Substitutions in a minibinder against a Nudix hydrolase domain

The starting design was a 66-residue minibinder of three helices, modelled against a Nudix hydrolase domain-containing protein from Cytophagales. Its middle helix lay across the target, with the other two touching on either side. All structures and outcomes here are computer predictions of binding, and none was measured.

Target sequence: MKKPNIKKDIIDNFGNRLRTRVNGLLIQDNKLLMIKHQMGNDHWFWNVPGGGMQFGQDAKENLQREFMEETGLGIDVGDYLFVHEFLEPPLHAIELFFEVSQTNGKLEVGIDPELDTNNQVIEEVKFLSIEEIKKIPSHQKHALFGRINSLKDVRIWKGYFNFGNKCIK

Starting design: MSEVMERLIKKMAKAFPKNQERLARFFLSMMRRRAKLGMSEKNFDKAFTKAADKFMEELKEEEEEQ

Modelled complex:
């Protein structure tokens, strides 16, 4: 009988590998589409739609899948904008950000098919103005949105970012 | 892993020896959530502690029904 080793299982599933995540910036009527994730009683985290790339699918395919699953929207993937590196062991990810536009679908709260019904985390999918984004406390949103002053910023941000990682080596 | 997460793993494994697979699934699901969202360790540990407390209450209620 094999006893579960939770620490080893975490390292085996998440450690010793580099992940690539793709994220889509969908701006309509001067608002950005964002997802409110439930983290526990009265604790939320906002980010844009996206997720980890699956082996064998390119960035466009992965991002289109994530948008349909999470928001009900079909999209066209436009320009690549910038990369953010997330390094907080055992997690290590390269996060790519793309400009996207909607082609079809109606906005719906989606699901994560890997999670049980009682563990679904997506609570809300909503277009937010820059003022609404700024009102979200910094600990309840991706670090990118703590440094944004206007939605125009995302179109001019280029290059490499590492906003919140204190352990870059 | 953070000291918070390691401490909770040890505490919960000791408190609920008959639920080891459910504990493993819980911890893995929380890490998957952190990885998807790119949460810092500090923010994750706070949310994780609240989720762990709730999960422990659910396990205790199930043991009382048995």
């Amino acid at each position: 009988m094999k006893k579960p080793n939770i620490k080893k299982d975490i390292i085996d599933n998440f450690g010793n590998r580099l992940r690539t995540r793709v994220n889509g910036l969908l701006i309509q009527d001067n608002k950005l589409l964002m997802i409110k994730h439930q983290m526990g009683n009265d604790h939320w985290f906002w980010n844009v739609p996206g997720g980890g790339m699956q082996f064998g699918q390119d960035a466009k395919e992965n991002l289109q899948r994530e948008f349909m699953e999470e928001t009900g929207l079909g999209i066209d993937v436009g320009d690549y904008l910038f990369v953010h590196e997330f390094l907080e062991p055992p997690l290590h990810a390269i996060e790519l950000f793309f400009e996207v536009s909607q082609t079809n679908g109606k906005l719906e709260v989606g699901i994560d098919p890997e999670l049980d019904t009682n563990n679904q985390v997506i609570e809300e999918v909503k277009f937010l103005s820059i003022e609404e984004i700024k009102k979200i406390p910094s600990h309840q949103k991706h670090a990118l949105f703590g440094r944004i002053n206007s939605l125009k910023d995302v179109r001019i941000w280029k290059g490499y970012f590492n906003f919140g990682n204190k352990c870059i080596k | 892993m953070s000291e918070v997460m390691e401490r909770l793993i040890k505490k919960m494994a000791k408190a609920f020896p008959k639920n080891q697979e459910r504990l493993a699934r819980f911890f893995l699901s929380m890490m998957r959530r952190r990885a998807k969202l790119g949460m810092s360790e500090k923010n994750f540990d706070k949310a994780f502690t609240k989720a762990a407390d709730k999960f422990m209450e659910e396990l205790k209620e199930e043991e009382e029904e048995q």

The binder's M1, M5, L28 and M31 gathered around the target's I10. Along helix 2, binder A35 rested on target F14 and L91, and binder K36 formed salt bridges with target E66 and E70. Further on, binder L37 and M39 met target M39 and F45. Each new design was built on, and compared with, the template, meaning the best design up to that point.

Design 1. I9->L + L28->A + R32->M + A35->V scored level with the template, which was kept. Binder A28 gave up the leucine's contacts with target D9, I10 and N13 and touched F14 instead. Binder L9 added target K7, V35 added target R19, and M32 stayed on target F14. The gains and losses may have cancelled.

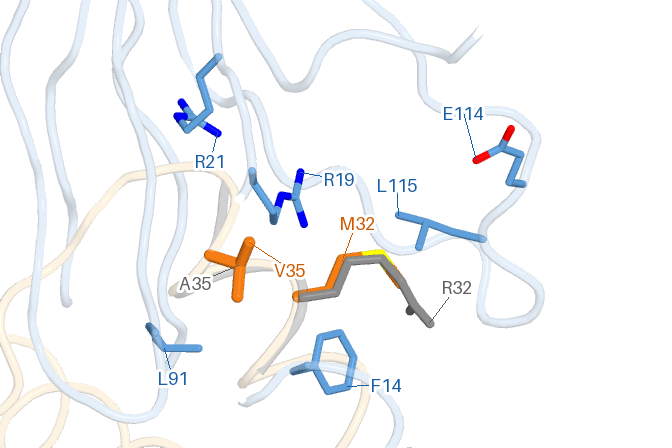
A35->V and R32->M near target F14, R19, R21 and L91, with old side chains in gray, new ones in orange and target residues in blue. Dashes in these pictures mark polar contacts in a single prediction; the text follows the consensus of the predictions, so the two can differ.

Design 2. A13->E + S40->G scored above the template and replaced it. Binder E13 reached target I6, which the alanine had not steadily touched, while G40, like the serine, only grazed target F86 and E88. Elsewhere, binder S29 gained a hydrogen bond to target N119, and K36 a salt bridge to target D112. Glycine may have eased the loop's turn, but neither substitution was tested alone.

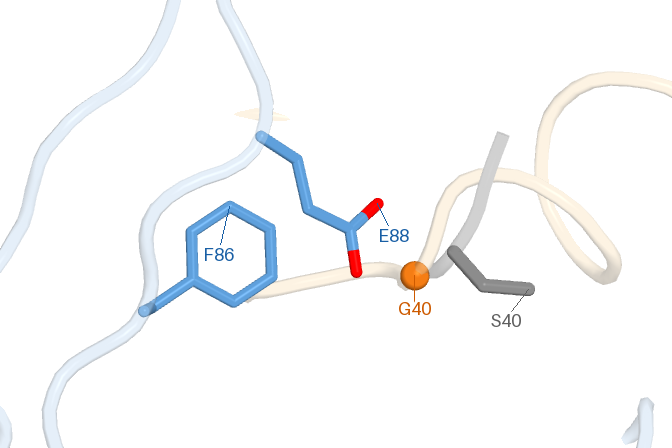
S40->G beside target F86 and E88.

Design 3. M5->L + A35->E + E41->D + F48->L also scored above the template and was carried forward. Binder E35 kept the alanine's contacts with target F14 and L91 and added salt bridges to target R17 and R19. An acid suits that positive patch, making it the likeliest contributor. Binder L5 still lay on target I10, D41 remained near the like-charged target E88, and position 48 stayed off the interface.

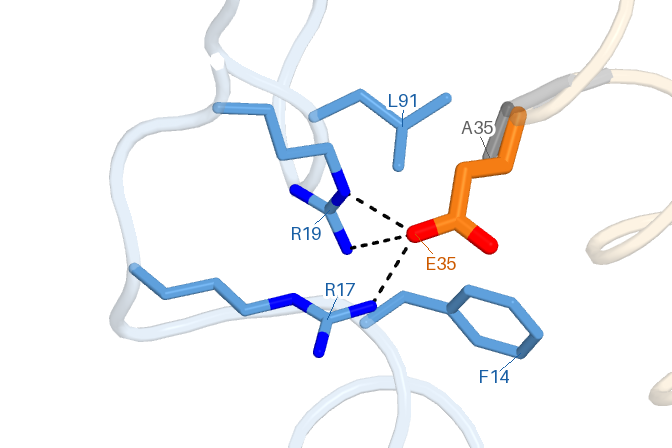
A35->E among target F14, R17, R19 and L91.

Design 4. M1->Q + M31->I scored far below the template. Binder M1 had covered target K7, I10 and I11, whereas the polar glutamine merely brushed target P89. The branched I31 lost target P90, and binder L5 came away from target I10. The hydrophobic cluster around that isoleucine seemed to have loosened.

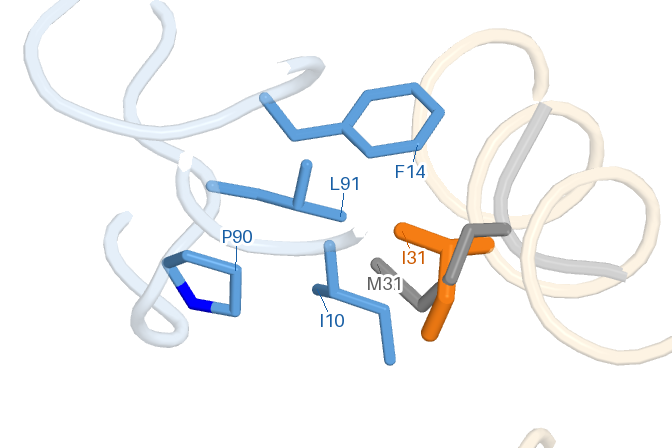
M31->I with target I10, F14, P90 and L91.

Design 5. With S29->W + N43->H, the design scored below the template. Binder W29 traded a hydrogen bond to target N119 for packing on V121. Binder H43 rested on target H139 without the asparagine's hydrogen bonds to target H43, W44 and H139. Binder K36 also lost target D112. The larger rings may have fitted poorly, although either could have been responsible.

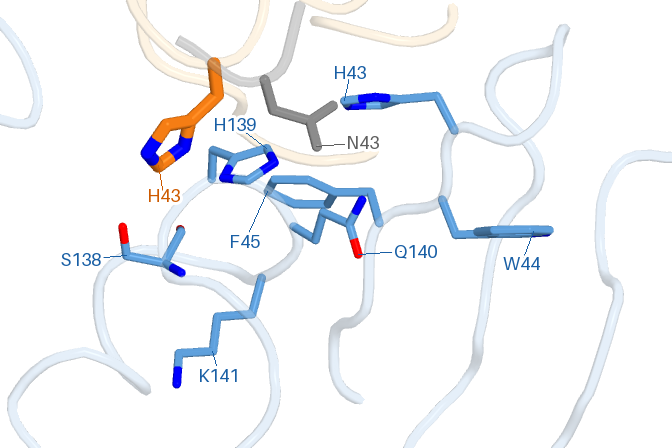
N43->H near target H43, W44, F45 and H139.

Design 6. L28->W + R32->V + M39->W + K50->N scored far below the template. Despite its size, binder W28 no longer touched target D9 or I10, and N50 lost the lysine's contact with target N41. Binder V32 and W39 kept their predecessors' partners, while K36 lost a salt bridge to target E114. Bulky tryptophans could have disturbed the seating of helix 2.

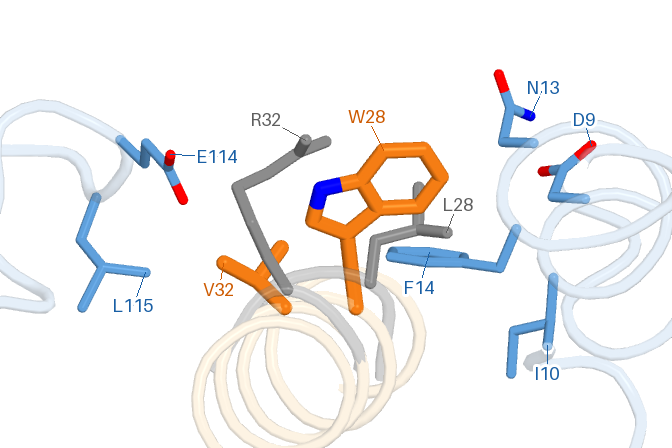
L28->W and R32->V near target D9, I10, N13, F14 and L115.

Design 7. Q20->L + E35->R + M39->E + A47->S fell far below the template. The model could not place this binder with confidence, so its contacts were unknown. By inference, binder R35 would have faced target R17 and R19 with the same charge, and E39 would have put an acid against the nonpolar target M39 and F45.

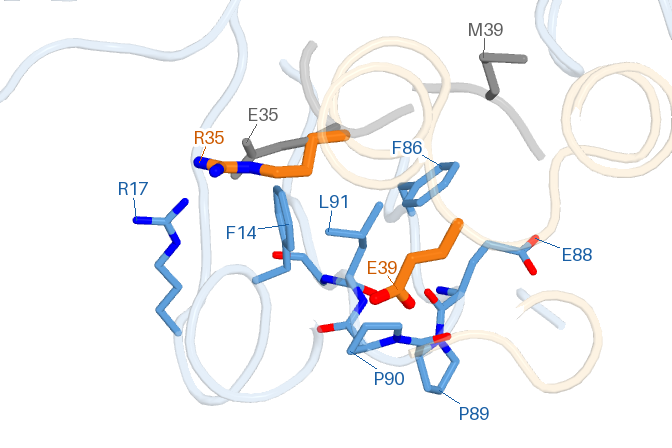
E35->R and M39->E, laid onto the template's pose, with target F14, R17, E88 and L91.

Design 8. L5->E + F27->I scored far below the template as well. Binder E5 lost the leucine's hold on target I10, and binder M1 and E6 lost their respective packing and salt bridge with target K7. Binder I27 kept target I6 and added I10. A charge at the edge of this hydrophobic cluster was a plausible cause, though the lost aromatic ring may also have mattered.

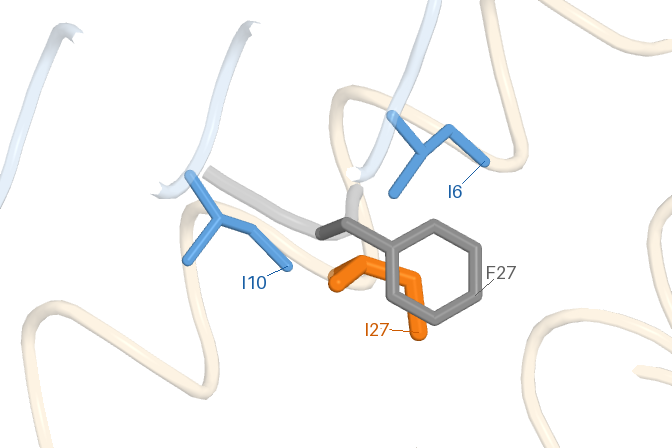
F27->I against target I6 and I10.

Design 9. K10->D + R34->Q scored above the template and took its place. Binder K10 had made no lasting contact, but D10 formed a salt bridge with target K7, taking over from binder E6. Binder Q34 stayed on target L91 and gave up the arginine's salt bridge to target E88, which was evidently dispensable here. Facing the target's lysine with an acid instead of another lysine may explain the gain.

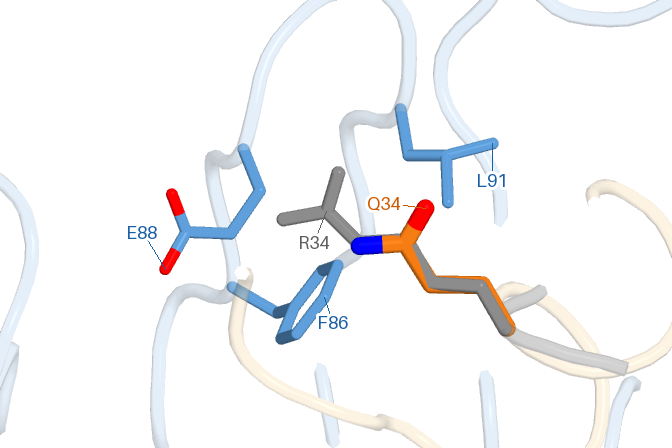
R34->Q beside target F86, E88 and L91.

Design 10. E6->G + L28->H + E35->Y + K36->R scored far below the template. Binder Y35 lost the salt bridge to target R19 and the packing on F14. Binder R36 kept its salt bridges but lost the lysine's hydrogen bond to the backbone of target G50 and some nearby packing. Binder H28 left target D9 and I10, and G6 hardly reached target K7. The blame could not be divided among so many losses.

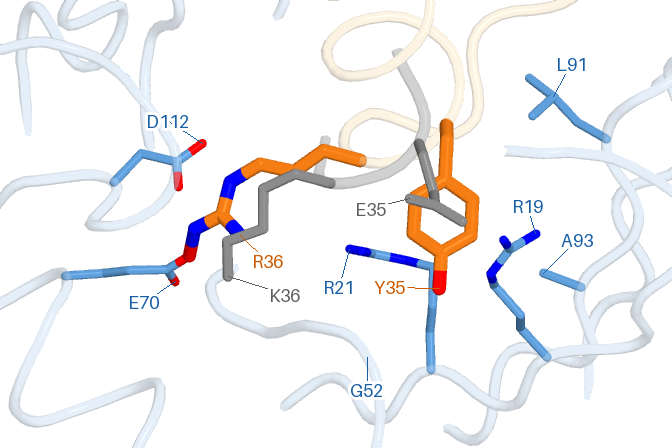
K36->R and E35->Y among target R19, R21, E70, L91 and D112.

Design 11. The pair M1->V + F27->W scored far below the template. Binder V1 retained a backbone hydrogen bond to target P89 and touched P90, but left K7, I10 and I11. Binder L5 again lost target I10, while W27 stayed on target I6. As in design 4, replacing M1 coincided with a thinner cluster, suggesting that its long nonpolar side chain mattered.

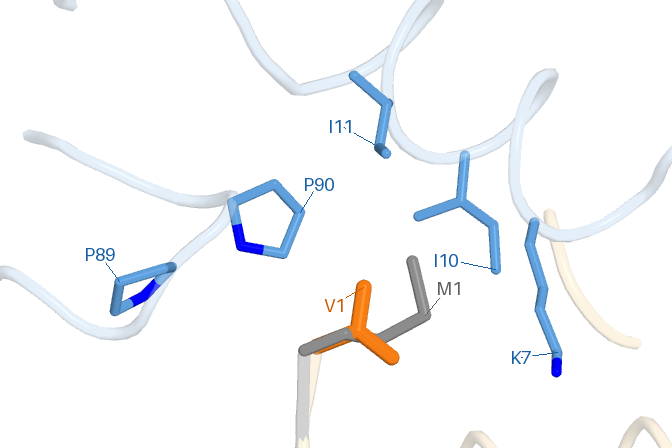
M1->V near target K7, I10, I11, P89 and P90.

Design 12. Q20->L + N43->A scored about even with the template, which stayed. Binder L20 touched target P4 as the glutamine had. Binder A43 shed all of the asparagine's hydrogen bonds and simply packed on target F45 and H139. Those bonds apparently added little, which shifted suspicion in design 5 toward W29 or the histidine's bulk.

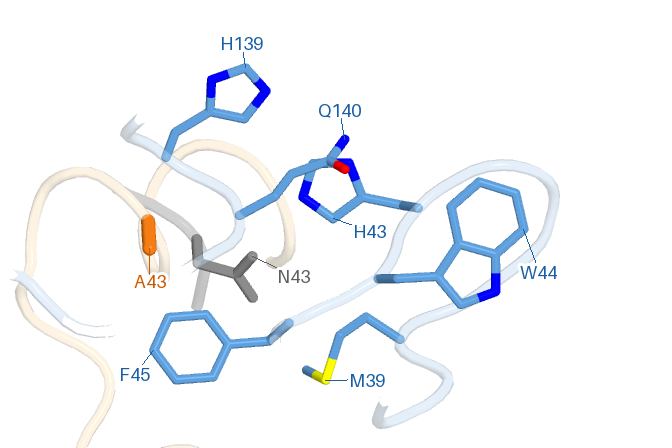
N43->A with target H43, W44, F45 and H139.

Design 13. E21->Y + K46->I scored much the same as the template and was not adopted. Binder Y21, like the glutamate, only skimmed target P4. Binder I46 kept target H43 and added H139. Both positions seemed peripheral enough that extra hydrophobic surface brought no net benefit.

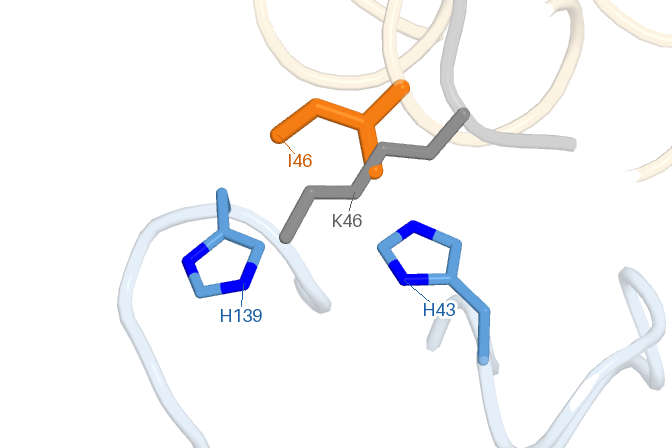
K46->I beside target H43 and H139.

Design 14. R32->M + G40->F scored below the template. Binder F40 reached target R21, F86, A93 and E95, and M32 added target L115 to F14. However, binder E35 lost target L91, and D41 lost its backbone hydrogen bond to target E88. Since M32 had been tolerated in design 1, the phenylalanine was the likelier cause, perhaps by displacing its neighbours.

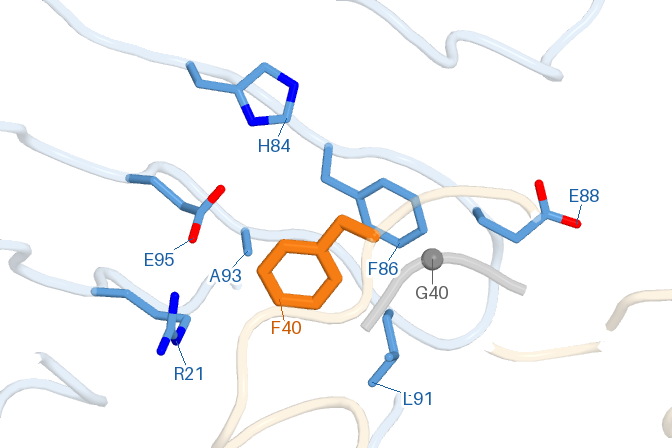
G40->F among target R21, F86, E88, A93 and E95.

Design 15. D41->E + N43->D + K46->I + T49->V scored on a par with the template, which was retained. Binder E41 lost the backbone hydrogen bond to target E88, D43 kept only packing on target F45 and H139, and I46 moved from target H43 to H139. Position 49 remained out of contact. Helix 3 again appeared forgiving.

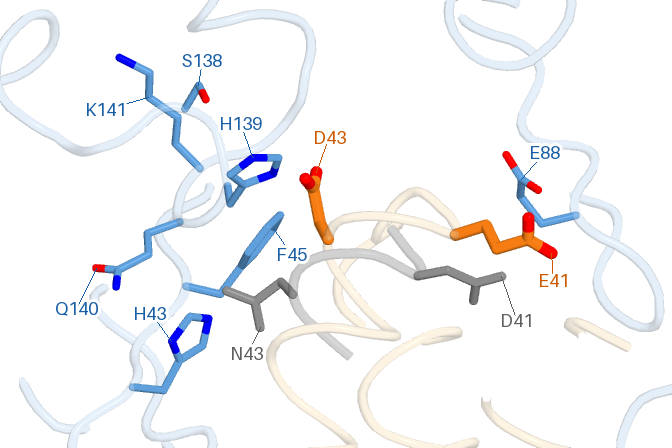
N43->D and D41->E near target H43, F45, E88 and H139.

Design 16. D10->E + R33->N + E35->Y + D41->K scored far below the template. Binder E10 preserved the salt bridge to target K7, but Y35 again lost the R19 salt bridge and F14 packing on the target. The shorter binder N33 lost target N119 and V121, and K41 formed no salt bridge with target E88 despite its opposite charge. The echo of design 10 pointed toward position 35, without isolating it.

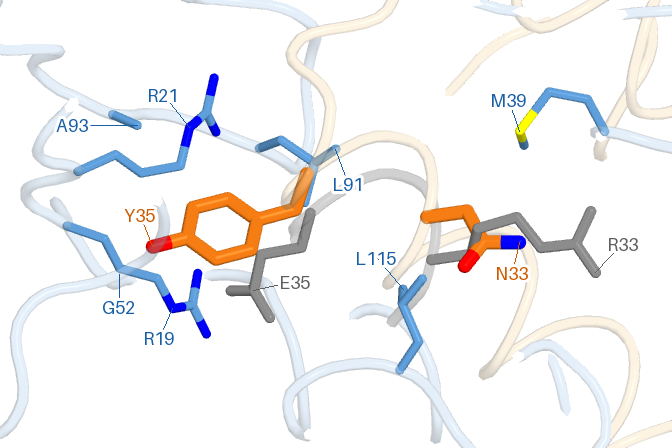
E35->Y and R33->N near target R19, R21, M39, L91 and L115.

Design 17. M31->L + M39->L scored below the template. Binder L31 still touched target I10, F14, P90 and L91, and L39 still touched target M39 and F45. With only a backbone hydrogen bond from binder N43 lost, the contacts did not explain the drop. Unbranched methionine may fit one or both sites more closely.

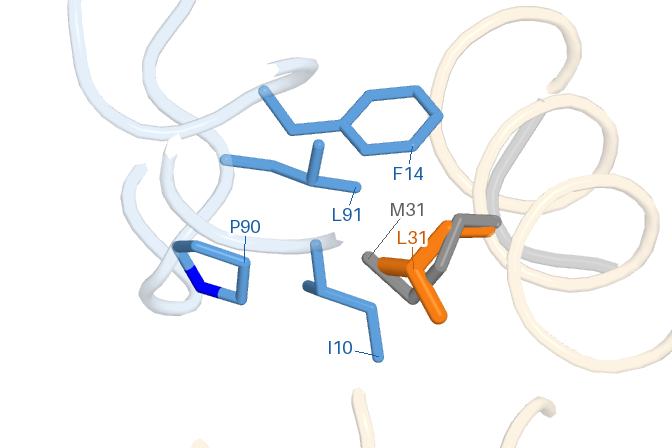
M31->L against target I10, F14, P90 and L91.

Design 18. M1->L + E6->K + S29->G + E35->W scored far below the template. Binder W35 spread onto target H92 and A93 but lost the salt bridge to R19. Binder L1 lost target I11 and the bond to P89, G29 lost target N119, and K6 put a positive charge beside target K7. The added aromatic packing did not appear to offset these changes.

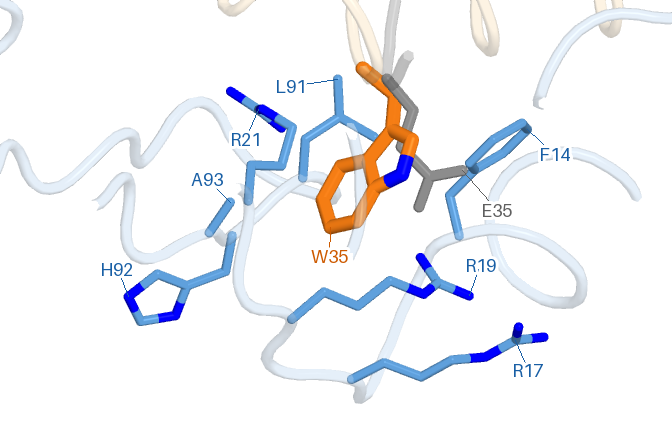
E35->W among target F14, R19, R21, L91, H92 and A93.

The best overall was design 9, which carried M5->L + K10->D + A13->E + R34->Q + A35->E + S40->G + E41->D + F48->L. It scored far above the starting design, and its interface was predicted with confidence.

Final design: MSEVLERLIDKMEKAFPKNQERLARFFLSMMRRQEKLGMGDKNFDKALTKAADKFMEELKEEEEEQ

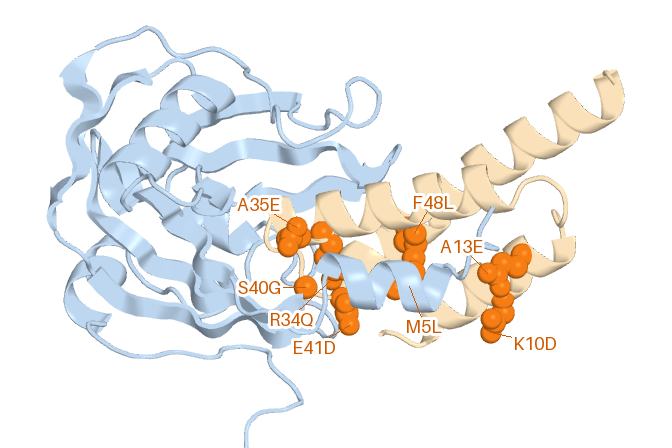
The final complex, with the target in pale blue, the binder in pale orange and side chains that differ from the start as orange spheres.

Because substitutions always came in groups, preferences at single positions remained inferences. The predictions favored a nonpolar cover over target I6, I10, F14 and L91, supplied by binder M1, L5, F27, L28 and M31, with binder M39 on target M39 and F45. Every design that replaced one of these three binder methionines scored lower. The predictions also favored matched charges: a binder acid at 10 for target K7, a glutamate at 35 for target R19, and a lysine at 36 among target E66, E70 and D112. Small residues at binder 29 and 40 and the arginine at 33 seemed worth keeping, while positions 20, 21, 43, 46 and 49 tolerated change.

The choices the predictions disfavored were charged or polar residues in the hydrophobic patches, arginine or an aromatic ring at binder 35, and large rings at 28, 29, 39 or 40, even where they added contacts.